A binder for this stress-response A/B barrel domain-containing protein from Rhodospirillales faces a mixed chemical problem. The site spans helix, loop and strand, and its greasy side chains lie among polar groups that give up water when covered. The structures and binding changes discussed here are all computed, not measured.

The target sequence is: MAKIAHIVLLGWTAAATDAQQQTCADALAALVGRIPGLVSYSGGPQMSPEPAGSGIDFGFTMIFADAAARDAYLPHPEHQRVIHEAIAPILRTVQVLDYALAD

The starting binder, a nanobody, is: QVQLVESGGGSVQAGGSLRLSCAASGQTFPPLFYGWFRQAPGKEREGVAALISNGASTYYADSVKGRFTVSLDNAKNTVYLQMNSLKPEDTALYYCAAVSYLPSNLLRPSNMAYWGQGTQVTVSA

Folding the sequences together gives this model.
Amino acid sequence: MAKIAHIVLLGWTAAATDAQQQTCADALAALVGRIPGLVSYSGGPQMSPEPAGSGIDFGFTMIFADAAARDAYLPHPEHQRVIHEAIAPILRTVQVLDYALAD
Amino acid sequence: QVQLVESGGGSVQAGGSLRLSCAASGQTFPPLFYGWFRQAPGKEREGVAALISNGASTYYADSVKGRFTVSLDNAKNTVYLQMNSLKPEDTALYYCAAVSYLPSNLLRPSNMAYWGQGTQVTVSA
Repeated sequence: MAKIAHIVLLGWTAAATDAQQQTCADALAALVGRIPGLVSYSGGPQMSPEPAGSGIDFGFTMIFADAAARDAYLPHPEHQRVIHEAIAPILRTVQVLDYALAD
Repeated sequence: QVQLVESGGGSVQAGGSLRLSCAASGQTFPPLFYGWFRQAPGKEREGVAALISNGASTYYADSVKGRFTVSLDNAKNTVYLQMNSLKPEDTALYYCAAVSYLPSNLLRPSNMAYWGQGTQVTVSA
């Protein structure tokens, strides 16, 4: 079964504080070990020198053991808690890309 | 589980207005994203408008920009679609939909987890 890369790009509201942004980053990272089949997490704030105007302030990548693990994560209660308590209060935009890792 | 019930459909002449409502209920976590979709006879279901429940962003299909407005009353857990300057091409069954996780595209039907039963909108020439 192919592993799944789940990539999420987030834009924050103008009112989002540094503390709220850090809380969101910490809450996402803490999902590792709470979500079955979530193999790894990497994420951080935008630091690209490339052209502005993208509206992307934070990005992360999660690796799932397989598509079934990714599918179970989407509605998972711990994921839902992070969405509603940490992400939703400061969320302006979101983009998601999922792809299978080869082999 | 989320339950969605649409209302406000009907028949109007071209140039008229209608306001659709979608009452949401029955969830521990309210949906983060709501969308309006439509399906005309013989066509695929398509996204019309969507919003993030915190009020920060709204999204529209090009065919309805400037004519339709999506909004949310969080106190009533009700999503609205104000449809102005209606055209015969807007005739369709309109669905309310929602998802509680981060979707890849808010106007793509496959990204939604919960659906209402639909309300008919008919626009005569």

Numbering runs sequentially along each chain and follows no antibody scheme. All three binding loops, CDR1, CDR2 and CDR3, reach the target. Each trial changes the incumbent, meaning the best binder so far, and is compared with it.

Binder F29 rests against target Q80, R81 and H84, binder I52 against target L91 and R92, and binder N54 hydrogen-bonds to the target backbone at A88 and L91. With F29W/I52T/N54D, does the binder become less sticky?

Yes, it is predicted to be far less sticky. No reliable bound arrangement emerges, so there are no new contacts to read. Aspartate lacks asparagine's side-chain hydrogen-bond donor, which may matter, but the larger ring at 29 or the smaller, polar residue at 52 could also be responsible.

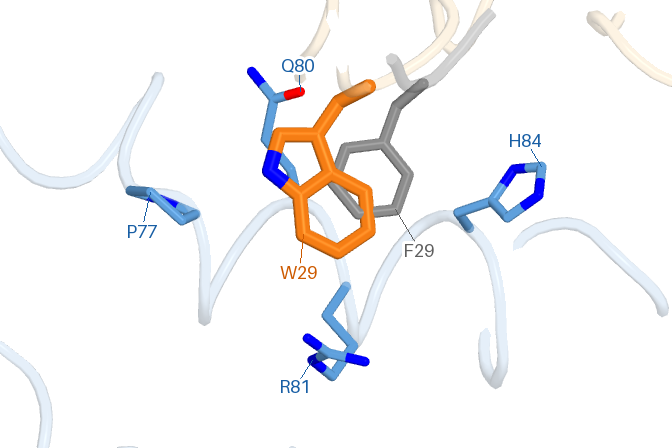
F29W beside target P77, Q80, R81 and H84, with the old side chain gray, the new one orange and target residues blue. Dashes in these pictures mark polar contacts in a single prediction; the description keeps to bonds found in a majority of the models.

In CDR3, binder L102 sits against V94 of the target strand. Does L102I improve affinity?

No, predicted affinity drops, and the binder's placement becomes uncertain. Isoleucine is just as large but branches closer to the backbone, so shape probably matters here as well as greasiness.

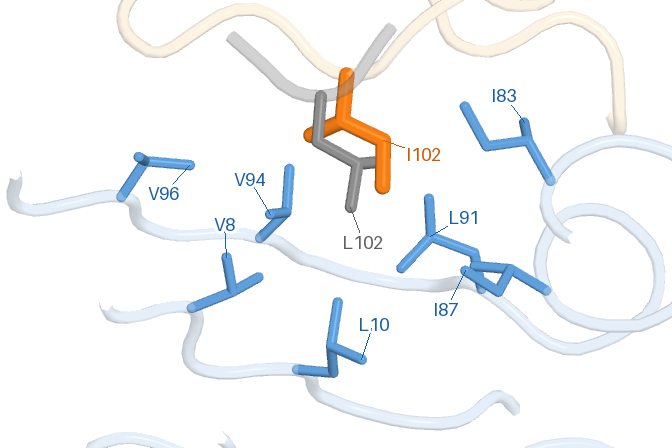
L102I among target V8, L10, I83, I87, L91, V94 and V96.

Binder L32, in CDR1, contacts target I83 and A88. Is L32A harmful or helpful?

Helpful, by the prediction, and the variant becomes the incumbent. Alanine only grazes those residues. Elsewhere, binder N54 gains contact with target P89 and binder Y59 bonds to the backbone of target R92. Binder F33 leaves target V94, and binder S100 trades its hydrogen bond to target Q80 for packing. The smaller side chain may let the loops settle differently.

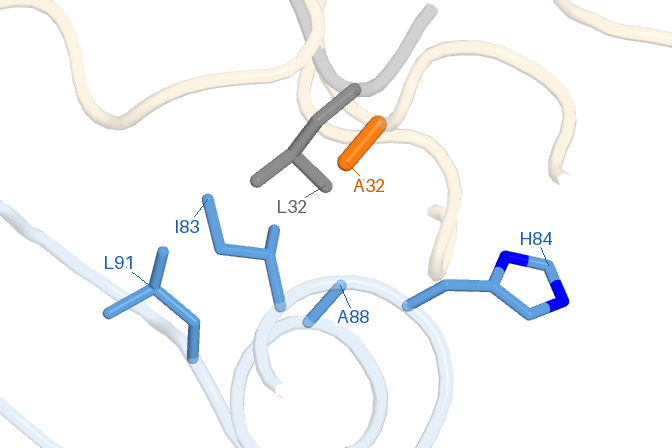
L32A near target I83, H84, A88 and L91.

Binder I52, in CDR2, lies against target L91 and R92. Does I52L make the binder bind better?

No, it is predicted to bind worse. Leucine keeps both partners, while binder F33 regains target V94 and binder N54 loses target P89. Different branching may shift CDR2, though the contacts do not clearly explain the loss.

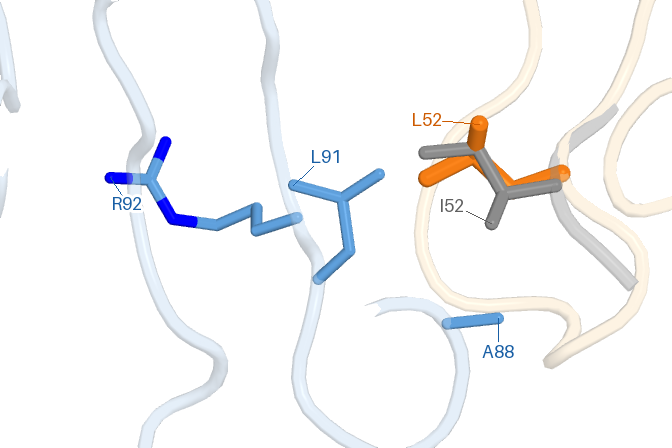
I52L beside target A88, L91 and R92.

Binder S104, in CDR3, touches target V96. How should S104E rank against the incumbent?

Far below it in computed binding. Glutamate merely brushes target V94 and V96, and binder L102 loses contact with target I87. A charged group probably sheds water at a cost that these valines cannot repay.

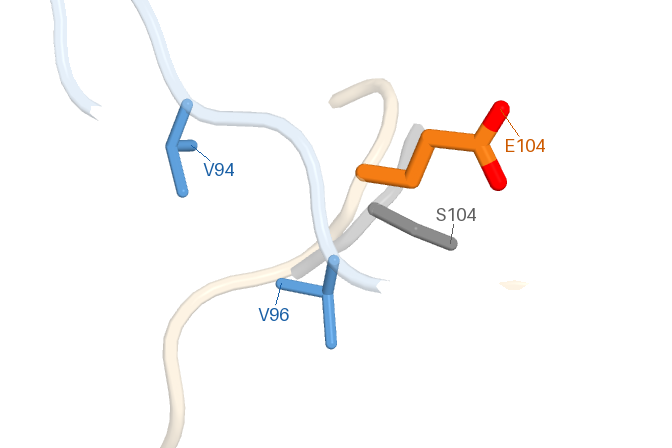
S104E near target V94 and V96.

Binder A113, also in CDR3, has no lasting contact with the target. Would A113V be a stronger or a weaker candidate?

Stronger, the prediction says, and the change is kept. Valine makes no lasting contact either, but binder F33 now reaches target I83 and binder I52 reaches target A88. Binder S57 moves its hydrogen bond along the target backbone from R92 to L91. The effect is presumably indirect, perhaps through the way CDR3 is supported.

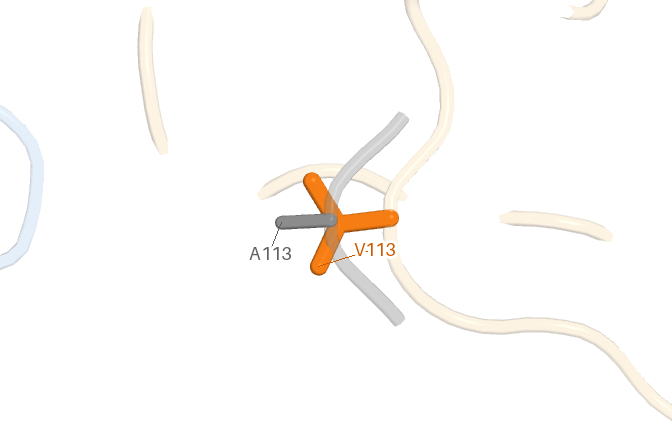
A113V, with no target residue close enough to draw.

Binder S53, in CDR2, only skims target A88. With S53H, does the binder become less sticky?

Yes, less sticky, as modelled. Histidine makes only glancing contact with target H84, while binder F29 picks up target E85. The ring seems to add bulk without finding a useful partner.

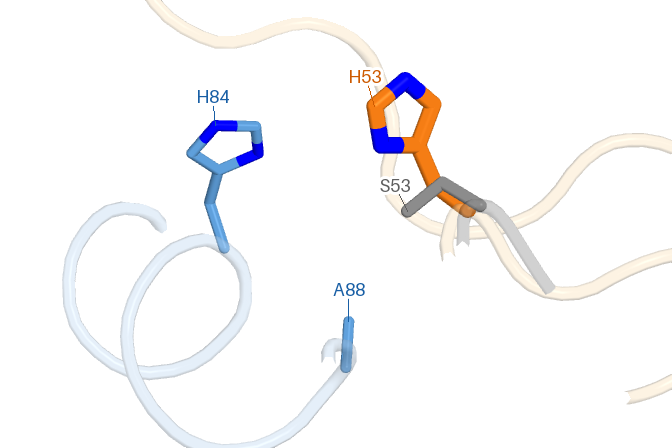
S53H near target H84 and A88.

Binder S57, in CDR2, hydrogen-bonds to the backbone of target L91. Does S57F improve affinity?

No, computed affinity falls sharply. The ring lies against target T13 and R92, but the hydrogen bond is gone, and binder F33 loses target I83. The added packing apparently cannot replace a small polar group that satisfies the target backbone.

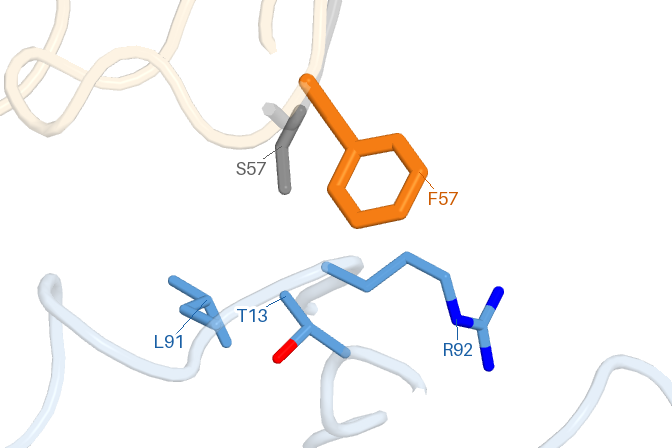
S57F beside target T13, L91 and R92.

Binder P103, in CDR3, lightly touches target V94. Is P103R harmful or helpful?

Neither, by the prediction, so the incumbent stays. Arginine just grazes target V94 and V96. Binder F33 swaps target I83 for V94 and binder S57 gains a bond to the backbone of target R92, while binder I52 and N54 lose some packing. Position 103 may be too loosely engaged for this change to matter.

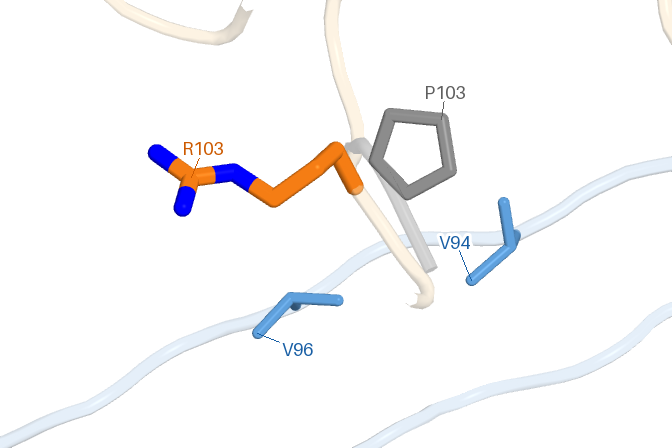
P103R near target V94 and V96.

Binder S57 still holds its bond to the backbone of target L91. Does S57L make the binder bind better?

No, it is expected to bind far worse. Leucine leans on target R92 without a hydrogen bond. Binder F33 loses target I83 and L91, and binder N54 loses target P89. Aliphatic and aromatic replacements fare alike, suggesting that greasy bulk suits this position poorly.

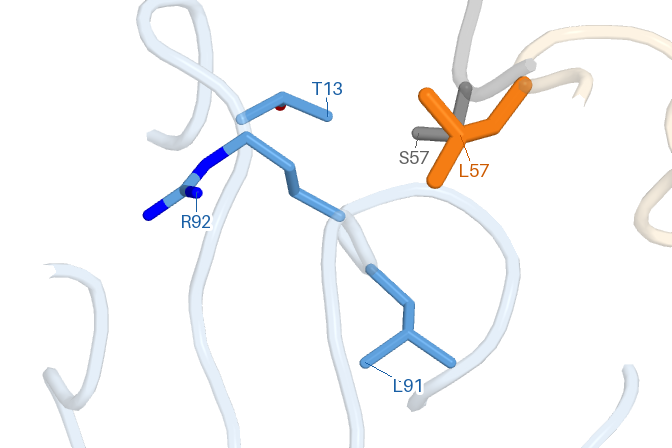
S57L beside target T13, L91 and R92.

Binder Y101, in CDR3, rests on L74 in a helical part of the target. How should Y101F rank against the incumbent?

About level in predicted binding, and the change is not kept. Phenylalanine preserves the contact, which suggests that the ring does the work and the hydroxyl adds little.

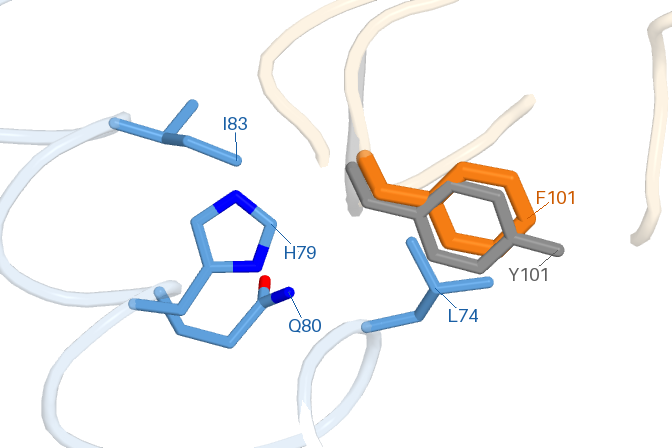
Y101F among target L74, H79, Q80 and I83.

Binder S57 bonds to the backbone of target L91, binder S100 lies against target Q80, and binder P103 skims target V94. Would S57T/S100N/P103R be a stronger or a weaker candidate?

Stronger, as computed, and all three changes enter the incumbent. Threonine bonds to the backbone of target R92. Asparagine packs against target Q80 and hydrogen-bonds to it through both backbone and side chain, while arginine remains peripheral. Binder F33 trades target I83 for V94, binder I52 loses target A88, and binder Y59 loses its bond to target R92. Pairing the asparagine and glutamine amides is a plausible source of the gain, and P103R alone is neutral, but no single change can be credited.

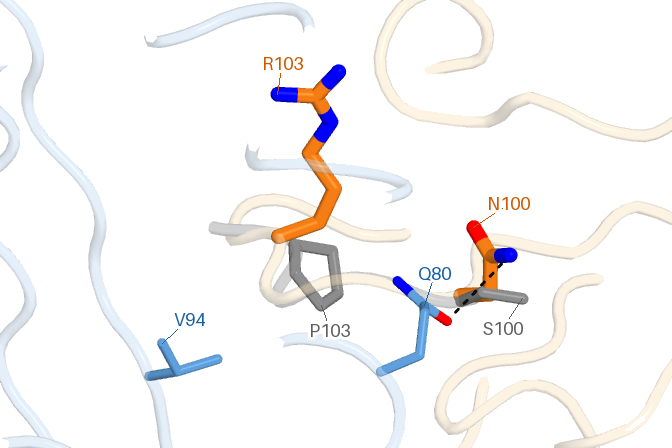
S100N and P103R with target Q80 and V94.

Binder A32 grazes target I83 and A88. Binder N54 bonds to the target backbone at A88 and L91 and touches target P89, and binder S104 now rests on target Q95. With A32G/N54Y/S104A, does the binder become less sticky?

Yes, far less sticky in the prediction. Glycine has no lasting contact, tyrosine keeps only target P89, and alanine scarcely reaches target V94. Among other shifts, binder F29 loses target Q80. Losing the asparagine's hydrogen bonds is probably costly, although the three effects cannot be separated.

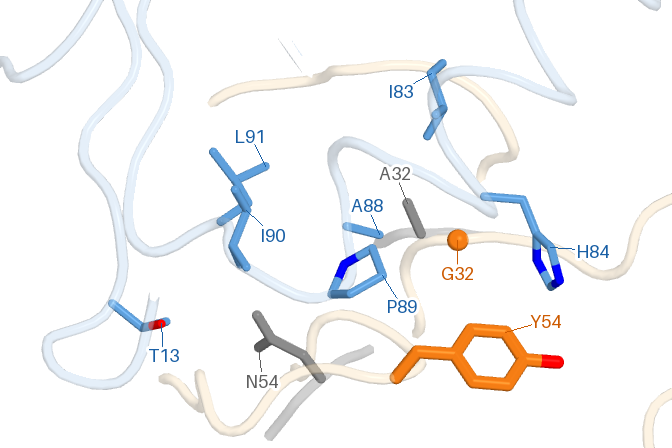
N54Y and A32G with target T13, I83, H84, A88, P89, I90 and L91.

Binder S104 remains against target Q95. Does S104G improve affinity?

No, modelled affinity drops. Glycine only brushes target V94, binder N100 loses its side-chain bond to target Q80, and binder F33 leaves target V94, while CDR2 rearranges its hydrogen bonds. Glycine may loosen the loop, whereas serine offers contact without glutamate's length or charge.

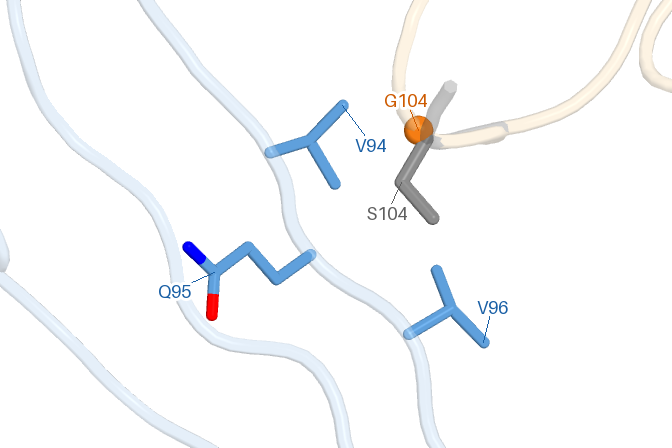
S104G near target V94, Q95 and V96.

Binder F29 covers target Q80, R81 and H84, binder S53 skims target A88, and binder S104 touches target Q95. Is F29S/S53Y/S104R harmful or helpful?

Very harmful to predicted binding. The new serine keeps only target H84, which the tyrosine also contacts, and arginine just grazes target V94, Q95 and V96. Binder N100 loses its backbone bond to target Q80. Uncovering the helix may hurt, but larger residues at 53 and 104 have each lost on their own, so the blame cannot be assigned.

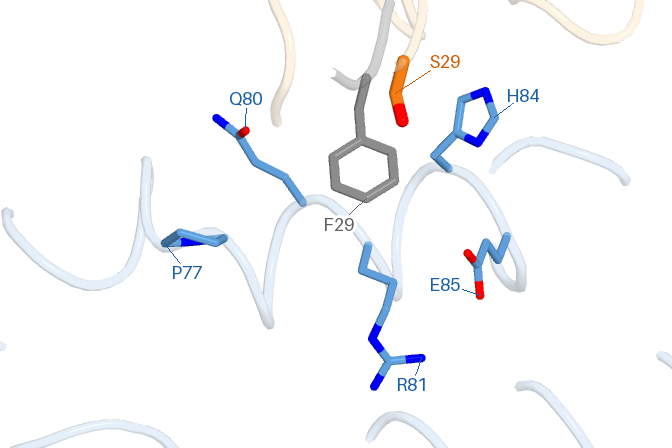
F29S beside target P77, Q80, R81, H84 and E85.

Binder T57 hydrogen-bonds to the backbone of target R92. Does T57N make the binder bind better?

No, it is predicted to bind worse. Asparagine bonds to the same target backbone, so the contacts do not explain the result. Taken with the phenylalanine and leucine trials, it suggests that a short, hydroxyl-bearing side chain fits best.

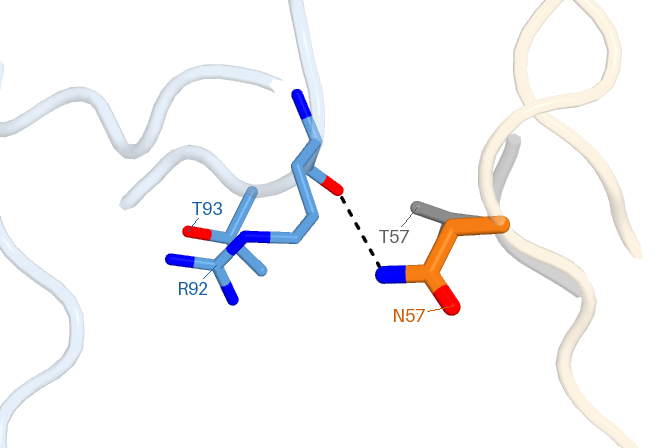
T57N near target R92 and T93.

Binder A32 makes only faint contact with target I83 and A88. How should A32L rank against the incumbent?

Above it in computed binding, so the starting leucine is restored. It packs against target I83, A88 and now L91. Binder L102 trades target I83 for V94, and binder N54 loses target P89. Since the opposite change wins in the starting design, the preference evidently depends on the changes kept since, which may position leucine to fill this greasy patch better.

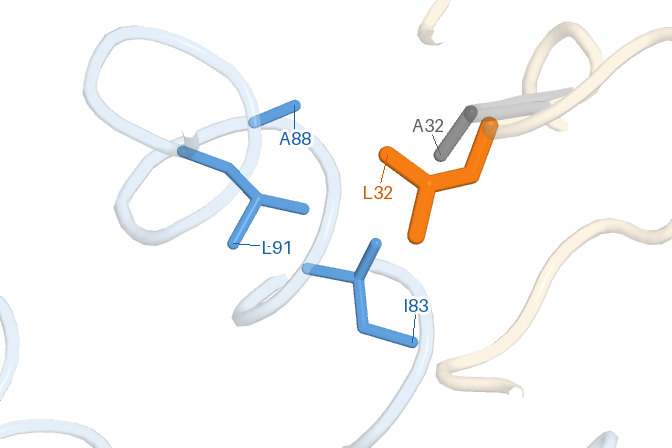
A32L beside target I83, A88 and L91.

Binder L32 now sits against target I83, A88 and L91. Would L32Y be a stronger or a weaker candidate?

Much weaker, the prediction says. Tyrosine bonds to the backbone of target Q80 and contacts target I83, H84 and A88, but it gives up target L91, and binder L102 loses target V94. The longer, polar-tipped ring probably disturbs more packing than its hydrogen bond is worth.

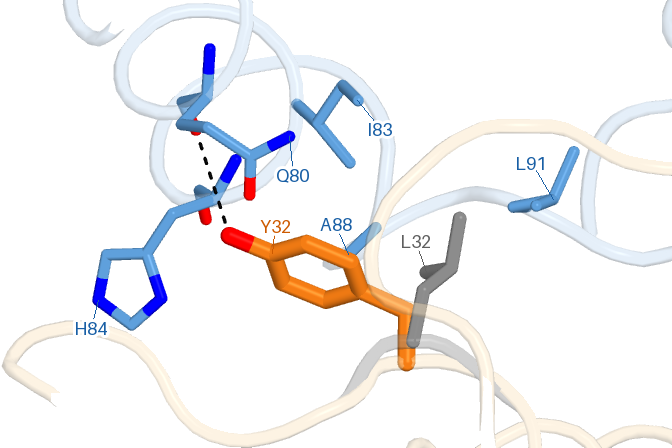
L32Y among target Q80, I83, H84, A88 and L91.

The best design overall carries S57T/S100N/P103R/A113V. It is predicted to bind far better than the starting nanobody, and its interface is modelled with confidence.

Its sequence is: QVQLVESGGGSVQAGGSLRLSCAASGQTFPPLFYGWFRQAPGKEREGVAALISNGATTYYADSVKGRFTVSLDNAKNTVYLQMNSLKPEDTALYYCAAVNYLRSNLLRPSNMVYWGQGTQVTVSA

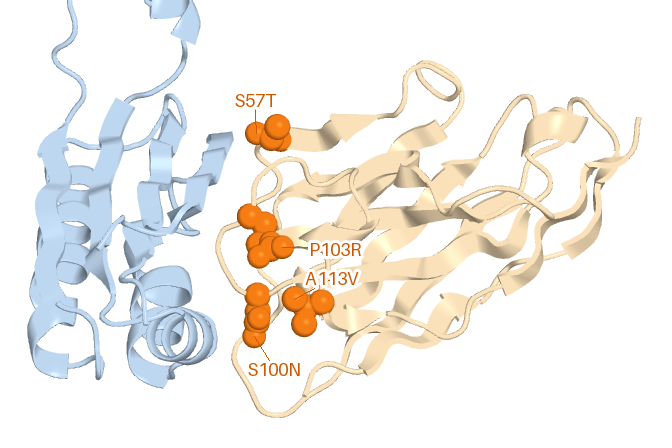
The final complex, with the target pale blue, the binder pale orange and side chains that differ from the start as orange spheres.

For this target, the predictions favor closely fitted nonpolar packing bordered by compact hydrogen-bonding groups. On the helical side, binder F29 and P30 cover the area around target H84, and an aromatic ring at binder 101, tyrosine or phenylalanine, covers target L74. Binder L32, F33, I52 and L102 meet the greasy surface of target L10, I83, I87, A88, L91 and V94. Shape matters there, with isoleucine preferred at 52 and leucine at 102, while the choice between leucine and alanine at 32 depends on the rest of the binder.

The favored polar contacts come from binder N54 and a serine or threonine at 57, which bond to the target backbone, and from binder N100, which pairs with target Q80, though its benefit is seen only alongside other changes. Serine suits binder 104, and valine at 113 appears to help indirectly. The predictions argue against greasy bulk at 57, charge or glycine at 104, tyrosine at 32 and a ring at 53, and, less certainly, against giving up the binder's ring at 29 or its amide at 54.